# A minibinder against a bacterial NadR/Ttd14 AAA domain-containing protein

Target sequence: MRLLRVAIIGPESTGKTTLARDLANAYGTTWVHEYSREYLEGLGRPYEERDLAEIARGQIAAEKETTKTADRILFADTNLWVIKIWSEVKYGRCDPFIEEQLHAHRYDLTLLTAADLPWVPDPLRELPDDAARRDLFATYHRCLQEAGVVPSVVRGTGSSRLQSALEAVAKLLDANPCDGE

Starting binder: MPKITRSEAEELRKDPEEEGKLFLEELGIDADDYDPFLYIPKPNAKVGTLFVLANNQAYVQDFEIEEDQ

Backbone model:
Amino acid sequence: MRLLRVAIIGPESTGKTTLARDLANAYGTTWVHEYSREYLEGLGRPYEERDLAEIARGQIAAEKETTKTADRILFADTNLWVIKIWSEVKYGRCDPFIEEQLHAHRYDLTLLTAADLPWVPDPLRELPDDAARRDLFATYHRCLQEAGVVPSVVRGTGSSRLQSALEAVAKLLDANPCDGE
Amino acid sequence: MPKITRSEAEELRKDPEEEGKLFLEELGIDADDYDPFLYIPKPNAKVGTLFVLANNQAYVQDFEIEEDQ
């Protein structure tokens, strides 16, 4: 049976983690946690450009580990697109390792979260407000289109946000029926 | 690519609701709830992009931005 992979990406403070967890619960499967939070909380110094490659390595490893316990579908809270765009926004460039791995890792569905949720300050996050989050959303969309990836956009708040994502996942599952259904 | 002036782009950025609705109608898209916004990557950018988010999709229209006369 083929494992379907769903990435949840988008600007900071757009509810990616909550959505990944809720989707995994809804489908009786697991989700990949965003590695950057663990990495940055344990760093003990301001992060530098080279830390983004380490975060990418950790994210890849976390996804591989989580794949072992996934059932039919896997939800990833972020992927290398988030790290690439983070690197380009802050440093104007991206480590070749991240680029190489981004092209090697394919997802069956990419959920792009819109900036519907109120901005909430987070000491590990640097982008401050709704206008900046809309600009970053447009950056994500452009980068995905240039790479030939057509995202499904997730909008709304609370239960309507989950419903928006469930509609996109349902289309994916309808297009990939399980054997013996 | 449709053209708008810098001043028209600023007006559209402040109030994109009607243009967003008209764009969806032009595309034949039926959406009860939609979220339009104009993205201009730099203050002097020569291209702006109208995004209209609806039905799990982003519908986009690029505009060439001309300076006011």
């Amino acid at each position: 049976m083929r494992l379907l992979r769903v990435a949840i990406i988008g600007p900071e403070s757009t509810g990616k983690t909550t959505l990944a967890r809720d989707l995994a619960n809804a489908y009786g499967t697991t989700w990949v946690h965003e590695y950057s939070r663990e990495y940055l909380e344990g760093l003990g110094r301001p992060y530098e450009e080279r830390d983004l490659a380490e975060i990418a390595r950790g994210q890849i490893a976390a996804e591989k580990e989580t794949t072992k316990t996934a059932d039919r579908i896997l939800f990833a809270d972020t992927n290398l697109w988030v790290i690439k765009i983070w690197s380009e926004v802050k440093y104007g460039r991206c480590d070749p390792f991240i680029e190489e791995q981004l092209h090697a890792h394919r997802y069956d569905l990419t959920l792009l979260t819109a900036a519907d949720l109120p901005w909430v300050p987070d000491p590990l996050r640097e982008l401050p407000d709704d206008a900046a989050r809309r600009d970053l959303f447009a950056t994500y969309h452009r980068c995905l289109q240039e790479a030939g990836v057509v995202p499904s956009v997730v909008r709304g708040t609370g239960s309507s946000r989950l419903q928006s994502a469930l509609e996109a996942v349902a289309k994916l599952l309808d297009a990939n029926p399980c054997d013996g259904e | 690519m449709p053209k708008i002036t810098r001043s028209e782009a600023e007006e559209l950025r402040k109030d994109p609701e009607e243009e967003g609705k008209l764009f969806l109608e032009e595309l034949g898209i039926d959406a009860d709830d939609y979220d339009p916004f104009l993205y201009i990557p730099k203050p002097n950018a020569k291209v702006g992009t109208l995004f209209v988010l609806a039905n799990n999709q982003a519908y986009v229209q690029d505009f060439e931005i001309e300076e006011d006369q």

All structures and binding changes described here come from computational prediction, not from measurement.

## The binder's sheet and the loop at position 56

The first variant combines F37E and N56T and is predicted to bind far more weakly than the starting design, which remains the baseline. In that design, the binder's Phe37 packs from the second strand against the target's Arg134 and Phe137. The binder's loop residue Asn56 hydrogen-bonds to the target's Val153, including a backbone-to-backbone pairing, and to Ser164. The variant has no reliable docked structure, so either the lost ring or the lost amide could be responsible.

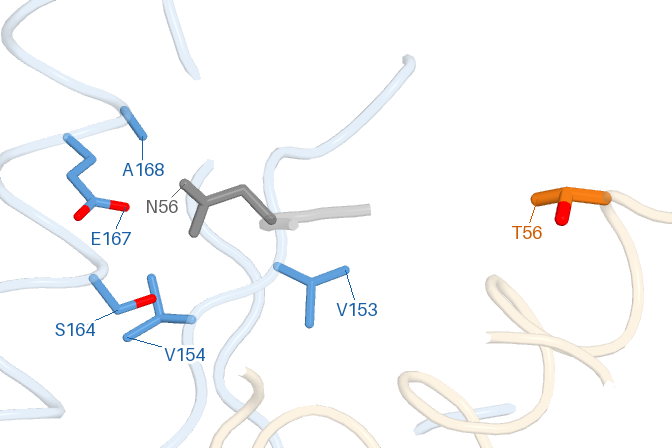
N56T laid onto the baseline pose near Val153 and Ser164, with the old side chain gray, the new one orange and target residues blue. Here and below, any dashes link polar atoms that lie close in one sampled model; the description keeps to bonds found in a majority of the models.

A58L, on its own, is predicted to be strongly deleterious. The binder's Ala58, on the fourth strand, only grazes the target's His141 and Val153, and with leucine the complex cannot be placed with confidence. The likely reading is that there is room here for a methyl group but not for a larger, branched side chain.

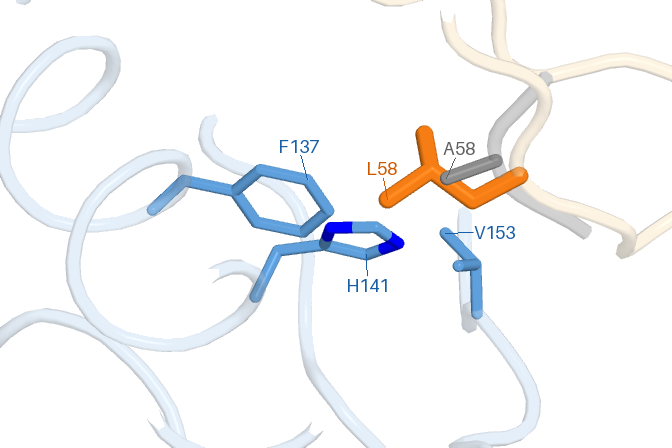
A58L laid onto the baseline pose beside the target's Phe137, His141 and Val153.

With F51W and D62N, predicted affinity is much lower. The binder's Phe51, on the third strand, rests against Phe137, Ala138 and His141 of a target helix, while its Asp62 brushes the target's Arg142. No convincing binding mode survives. The larger indole may crowd the helix, or the loss of a negative charge near the arginine may matter.

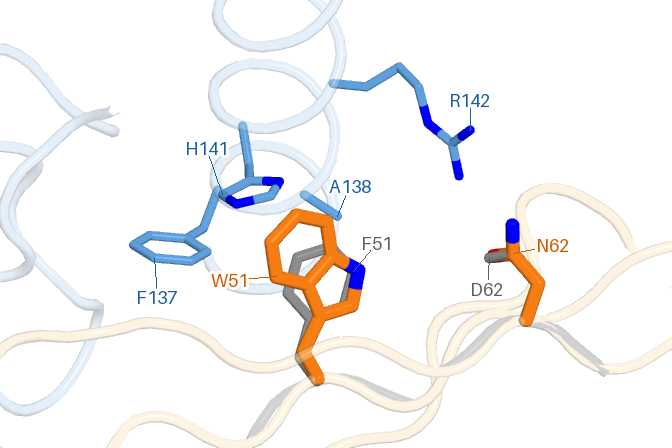
F51W and D62N laid onto the baseline pose, with the target's Phe137, Ala138, His141 and Arg142.

F37D together with V60E is predicted to weaken binding sharply, and the docking becomes uncertain. Aspartate might seem a good partner for the target's Arg134, but it cannot supply the broad nonpolar face that Phe37 presents to that residue and Phe137. Glutamate adds another charge where the binder's Val60 lightly met the target's His141, so the cause may be shared.

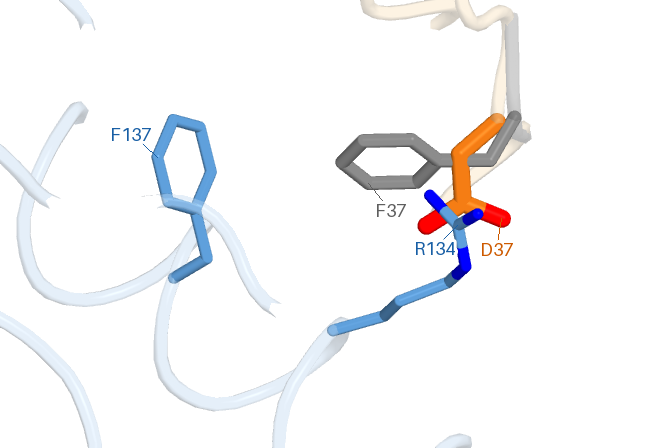
F37D laid onto the baseline pose against the target's Arg134 and Phe137.

The modelled interface deteriorates badly with F37Y and N56I. Tyrosine keeps the ring at binder position 37 but adds a hydroxyl, and isoleucine removes the amide that Asn56 offers to the target's Val153 and Ser164. Without a trustworthy structure, the contacts cannot say which matters more.

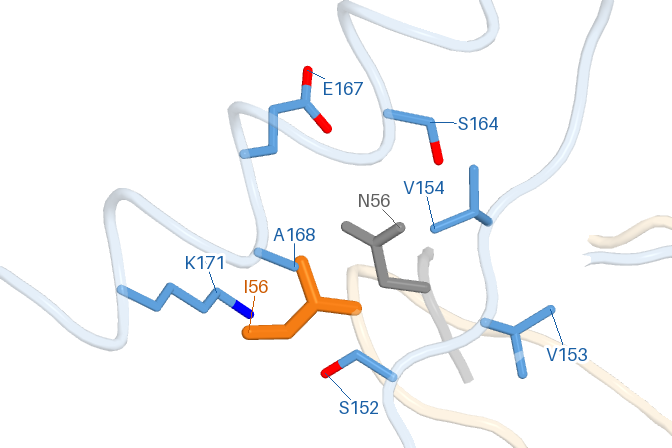
N56I laid onto the baseline pose among the target's Val153, Ser164, Glu167, Ala168 and Lys171.

Pairing D33V with F37G is also predicted to be highly deleterious, with no dependable placement of the binder. Valine cannot form the salt bridge from the binder's loop residue Asp33 to the target's Arg155, and glycine leaves nothing to cover Arg134 and Phe137. Either loss could account for the result.

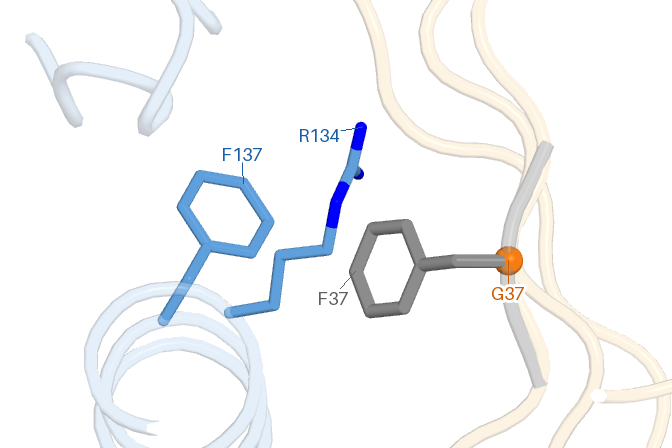
F37G laid onto the baseline pose opposite the target's Arg134 and Phe137.

## Around the target's Val153 and Arg155

The variant carrying G48A and N55D is predicted to bind more tightly and becomes the baseline. Binder position 48, on the third strand, has no persistent contact with the target before or after. Loop residue Asn55 had none either, whereas Asp55 just reaches the target's Val153 and Arg155. A carboxylate near that arginine may be electrostatically favorable, and alanine may steady the strand, but the two effects are not separated.

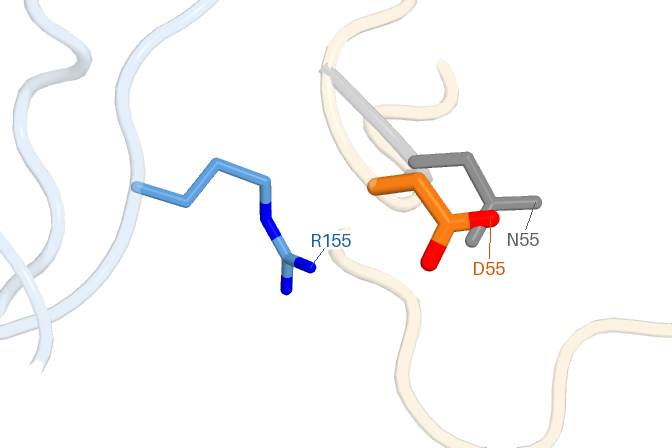
N55D near the target's Arg155.

N56I alone is predicted to strengthen binding, and it is carried forward. The binder's Ile56 keeps the backbone pairing with the target's Val153 and trades the other hydrogen bonds of asparagine for packing against Glu167, Ala168 and Lys171. Alanine and the aliphatic stems of those charged helix residues plausibly make a good seat for a hydrophobic group. This casts suspicion on F37Y in the earlier pairing, although the baseline has since changed.

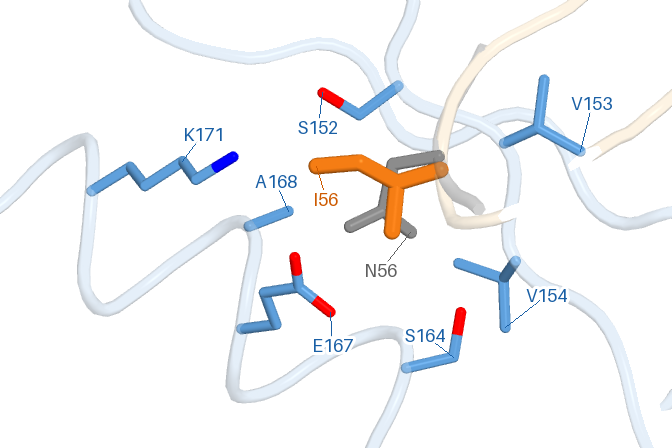
N56I beside the target's Val153, Glu167, Ala168 and Lys171.

Predicted affinity falls steeply with Y34V and F37Y, so neither is kept. The binder's Tyr34, in a loop, had only a glancing contact with the target's Arg155, while Phe37 packed on Arg134 and Phe137. The variant does not dock reliably. Tyrosine at 37 is again a suspect, though Tyr34 might also support the shape of its loop.

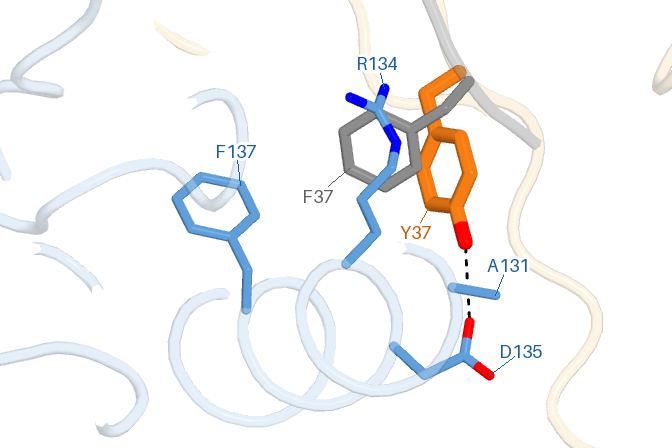
F37Y with the target's Ala131, Arg134, Asp135 and Phe137.

## The binder's periphery and the Val153 strand

A31S is predicted to be neutral, and the baseline stands. Neither alanine nor serine at this binder loop position engages the target consistently. The nearby Asp33 gains a backbone hydrogen bond to the target's Arg155, but it brings no evident advantage.

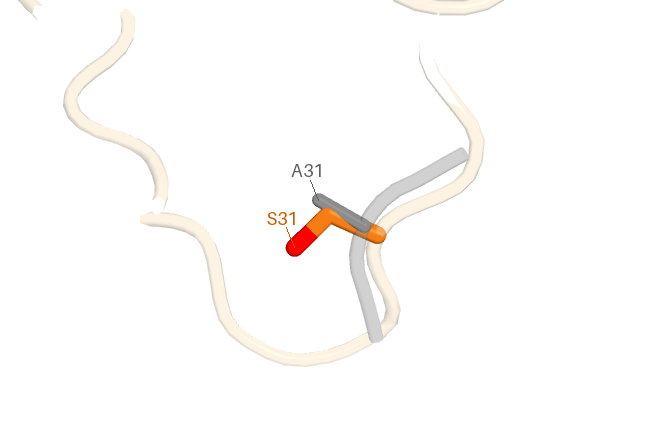
A31S, with no target residue close enough to be drawn.

The modelled interface improves with L22Q and I56N, and this variant becomes the baseline. The binder's Asn56 gives up the isoleucine packing and recovers its hydrogen bonds to the target's Val153 and Ser164. Position 22, in the binder's second helix, has no lasting target contact as leucine or glutamine.

This does not show that asparagine beats isoleucine, since the opposite replacement was favorable alone. The design now differs from the earlier G48A and N55D baseline only by L22Q, which points to a contribution from the glutamine that the contacts do not explain.

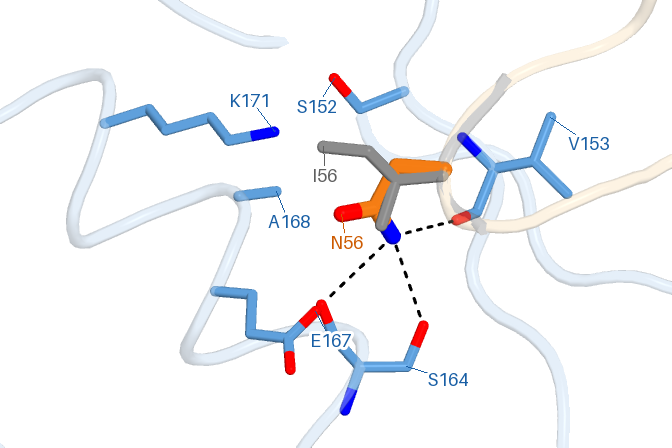
I56N near the target's Val153, Ser164, Glu167, Ala168 and Lys171.

## The Arg155 loop and the Phe137 helix

D33S with A54M is predicted to weaken binding greatly. The binder's Ser33 loses the salt bridge to the target's Arg155 and makes no stable contact in its place. Met54, on the third strand, only skims that arginine, as alanine did. The missing charge pair is the more apparent explanation, though a cost from the bulkier methionine cannot be excluded.

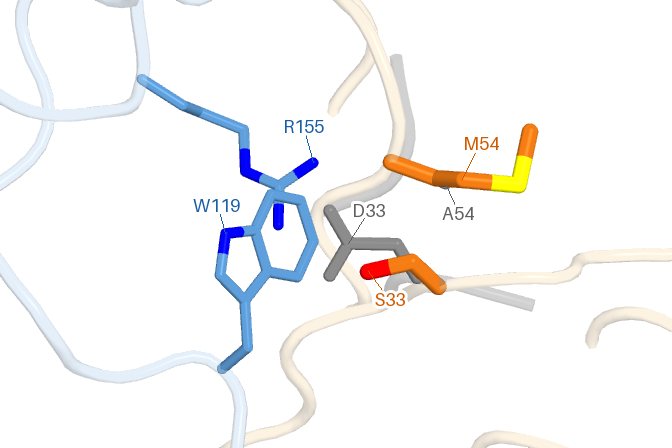
D33S and A54M near the target's Trp119 and Arg155.

For F37Y with V60H, predicted affinity is far lower. The binder's His60 gains contacts, packing on the target's His141 and hydrogen-bonding to Gln145. Tyr37, however, keeps only the packing on Arg134 and loses Phe137. The hydroxyl may shift the ring off its aromatic partner, a loss that the new histidine contacts evidently do not offset.

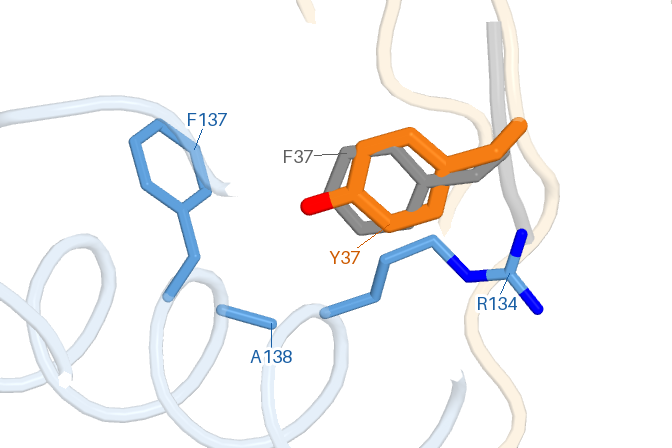
F37Y against the target's Arg134, Phe137 and Ala138.

The combination of F51V and L53S is predicted to be severely deleterious. The binder's Phe51 and Leu53 lie on the same face of the third strand, and both pack on the target's Phe137. Shrinking one and making the other small and polar probably strips away much of this hydrophobic patch, and no well-defined complex remains.

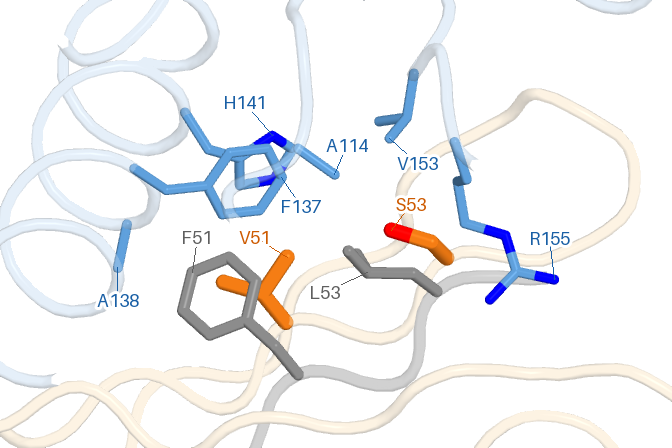
F51V and L53S facing the target's Phe137, Ala138 and His141.

A variant with F37Y and N56G is predicted to bind much more weakly. The binder's Tyr37 packs on the target's Arg134 and hydrogen-bonds to Asp135, but both it and Phe51 lose their packing on Phe137. Gly56 keeps only the backbone pairing with the target's Val153. A disturbed aromatic cluster and a missing side chain at 56 may both contribute.

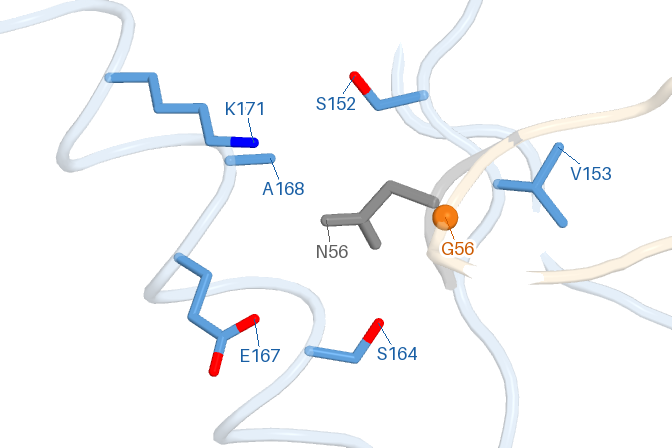
N56G near the target's Val153, Ser164 and Ala168.

## What the target wants from a binder

The best design carries L22Q, G48A and N55D, with asparagine restored at position 56. Its modelled interface is confident, and it is predicted to bind far more tightly than the starting design.

Final binder: MPKITRSEAEELRKDPEEEGKQFLEELGIDADDYDPFLYIPKPNAKVATLFVLADNQAYVQDFEIEEDQ

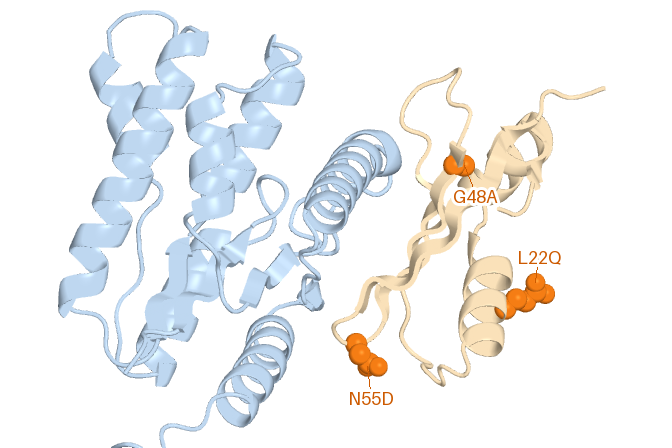
The whole final complex, with the target pale blue, the binder pale orange and the side chains that differ from the start as orange spheres.

The predictions favor a hydrophobic sheet face over the target's Phe137, built from the binder's Phe37, Phe51 and Leu53. Beside them, Tyr39, which was never varied, packs on the target's Asp135 and Ala138. Every variant that alters this trio fares much worse, even with tyrosine at 37 or tryptophan at 51, although each carries more than one replacement.

Near the target's Arg155, the models favor acidic binder residues: Asp33 for the salt bridge and possibly Asp55 alongside. Binder position 56 pairs its backbone with the target's Val153 and does well with a side chain that engages the neighboring helix, either asparagine bonding to Ser164 or isoleucine packing around Ala168. Gln22 and Ala48 accompany predicted gains without any regular target contact.

The predictions argue against enlarging the binder's Ala58, removing the charge at 33, or trading packing on the target's Phe137 for extra hydrogen bonds.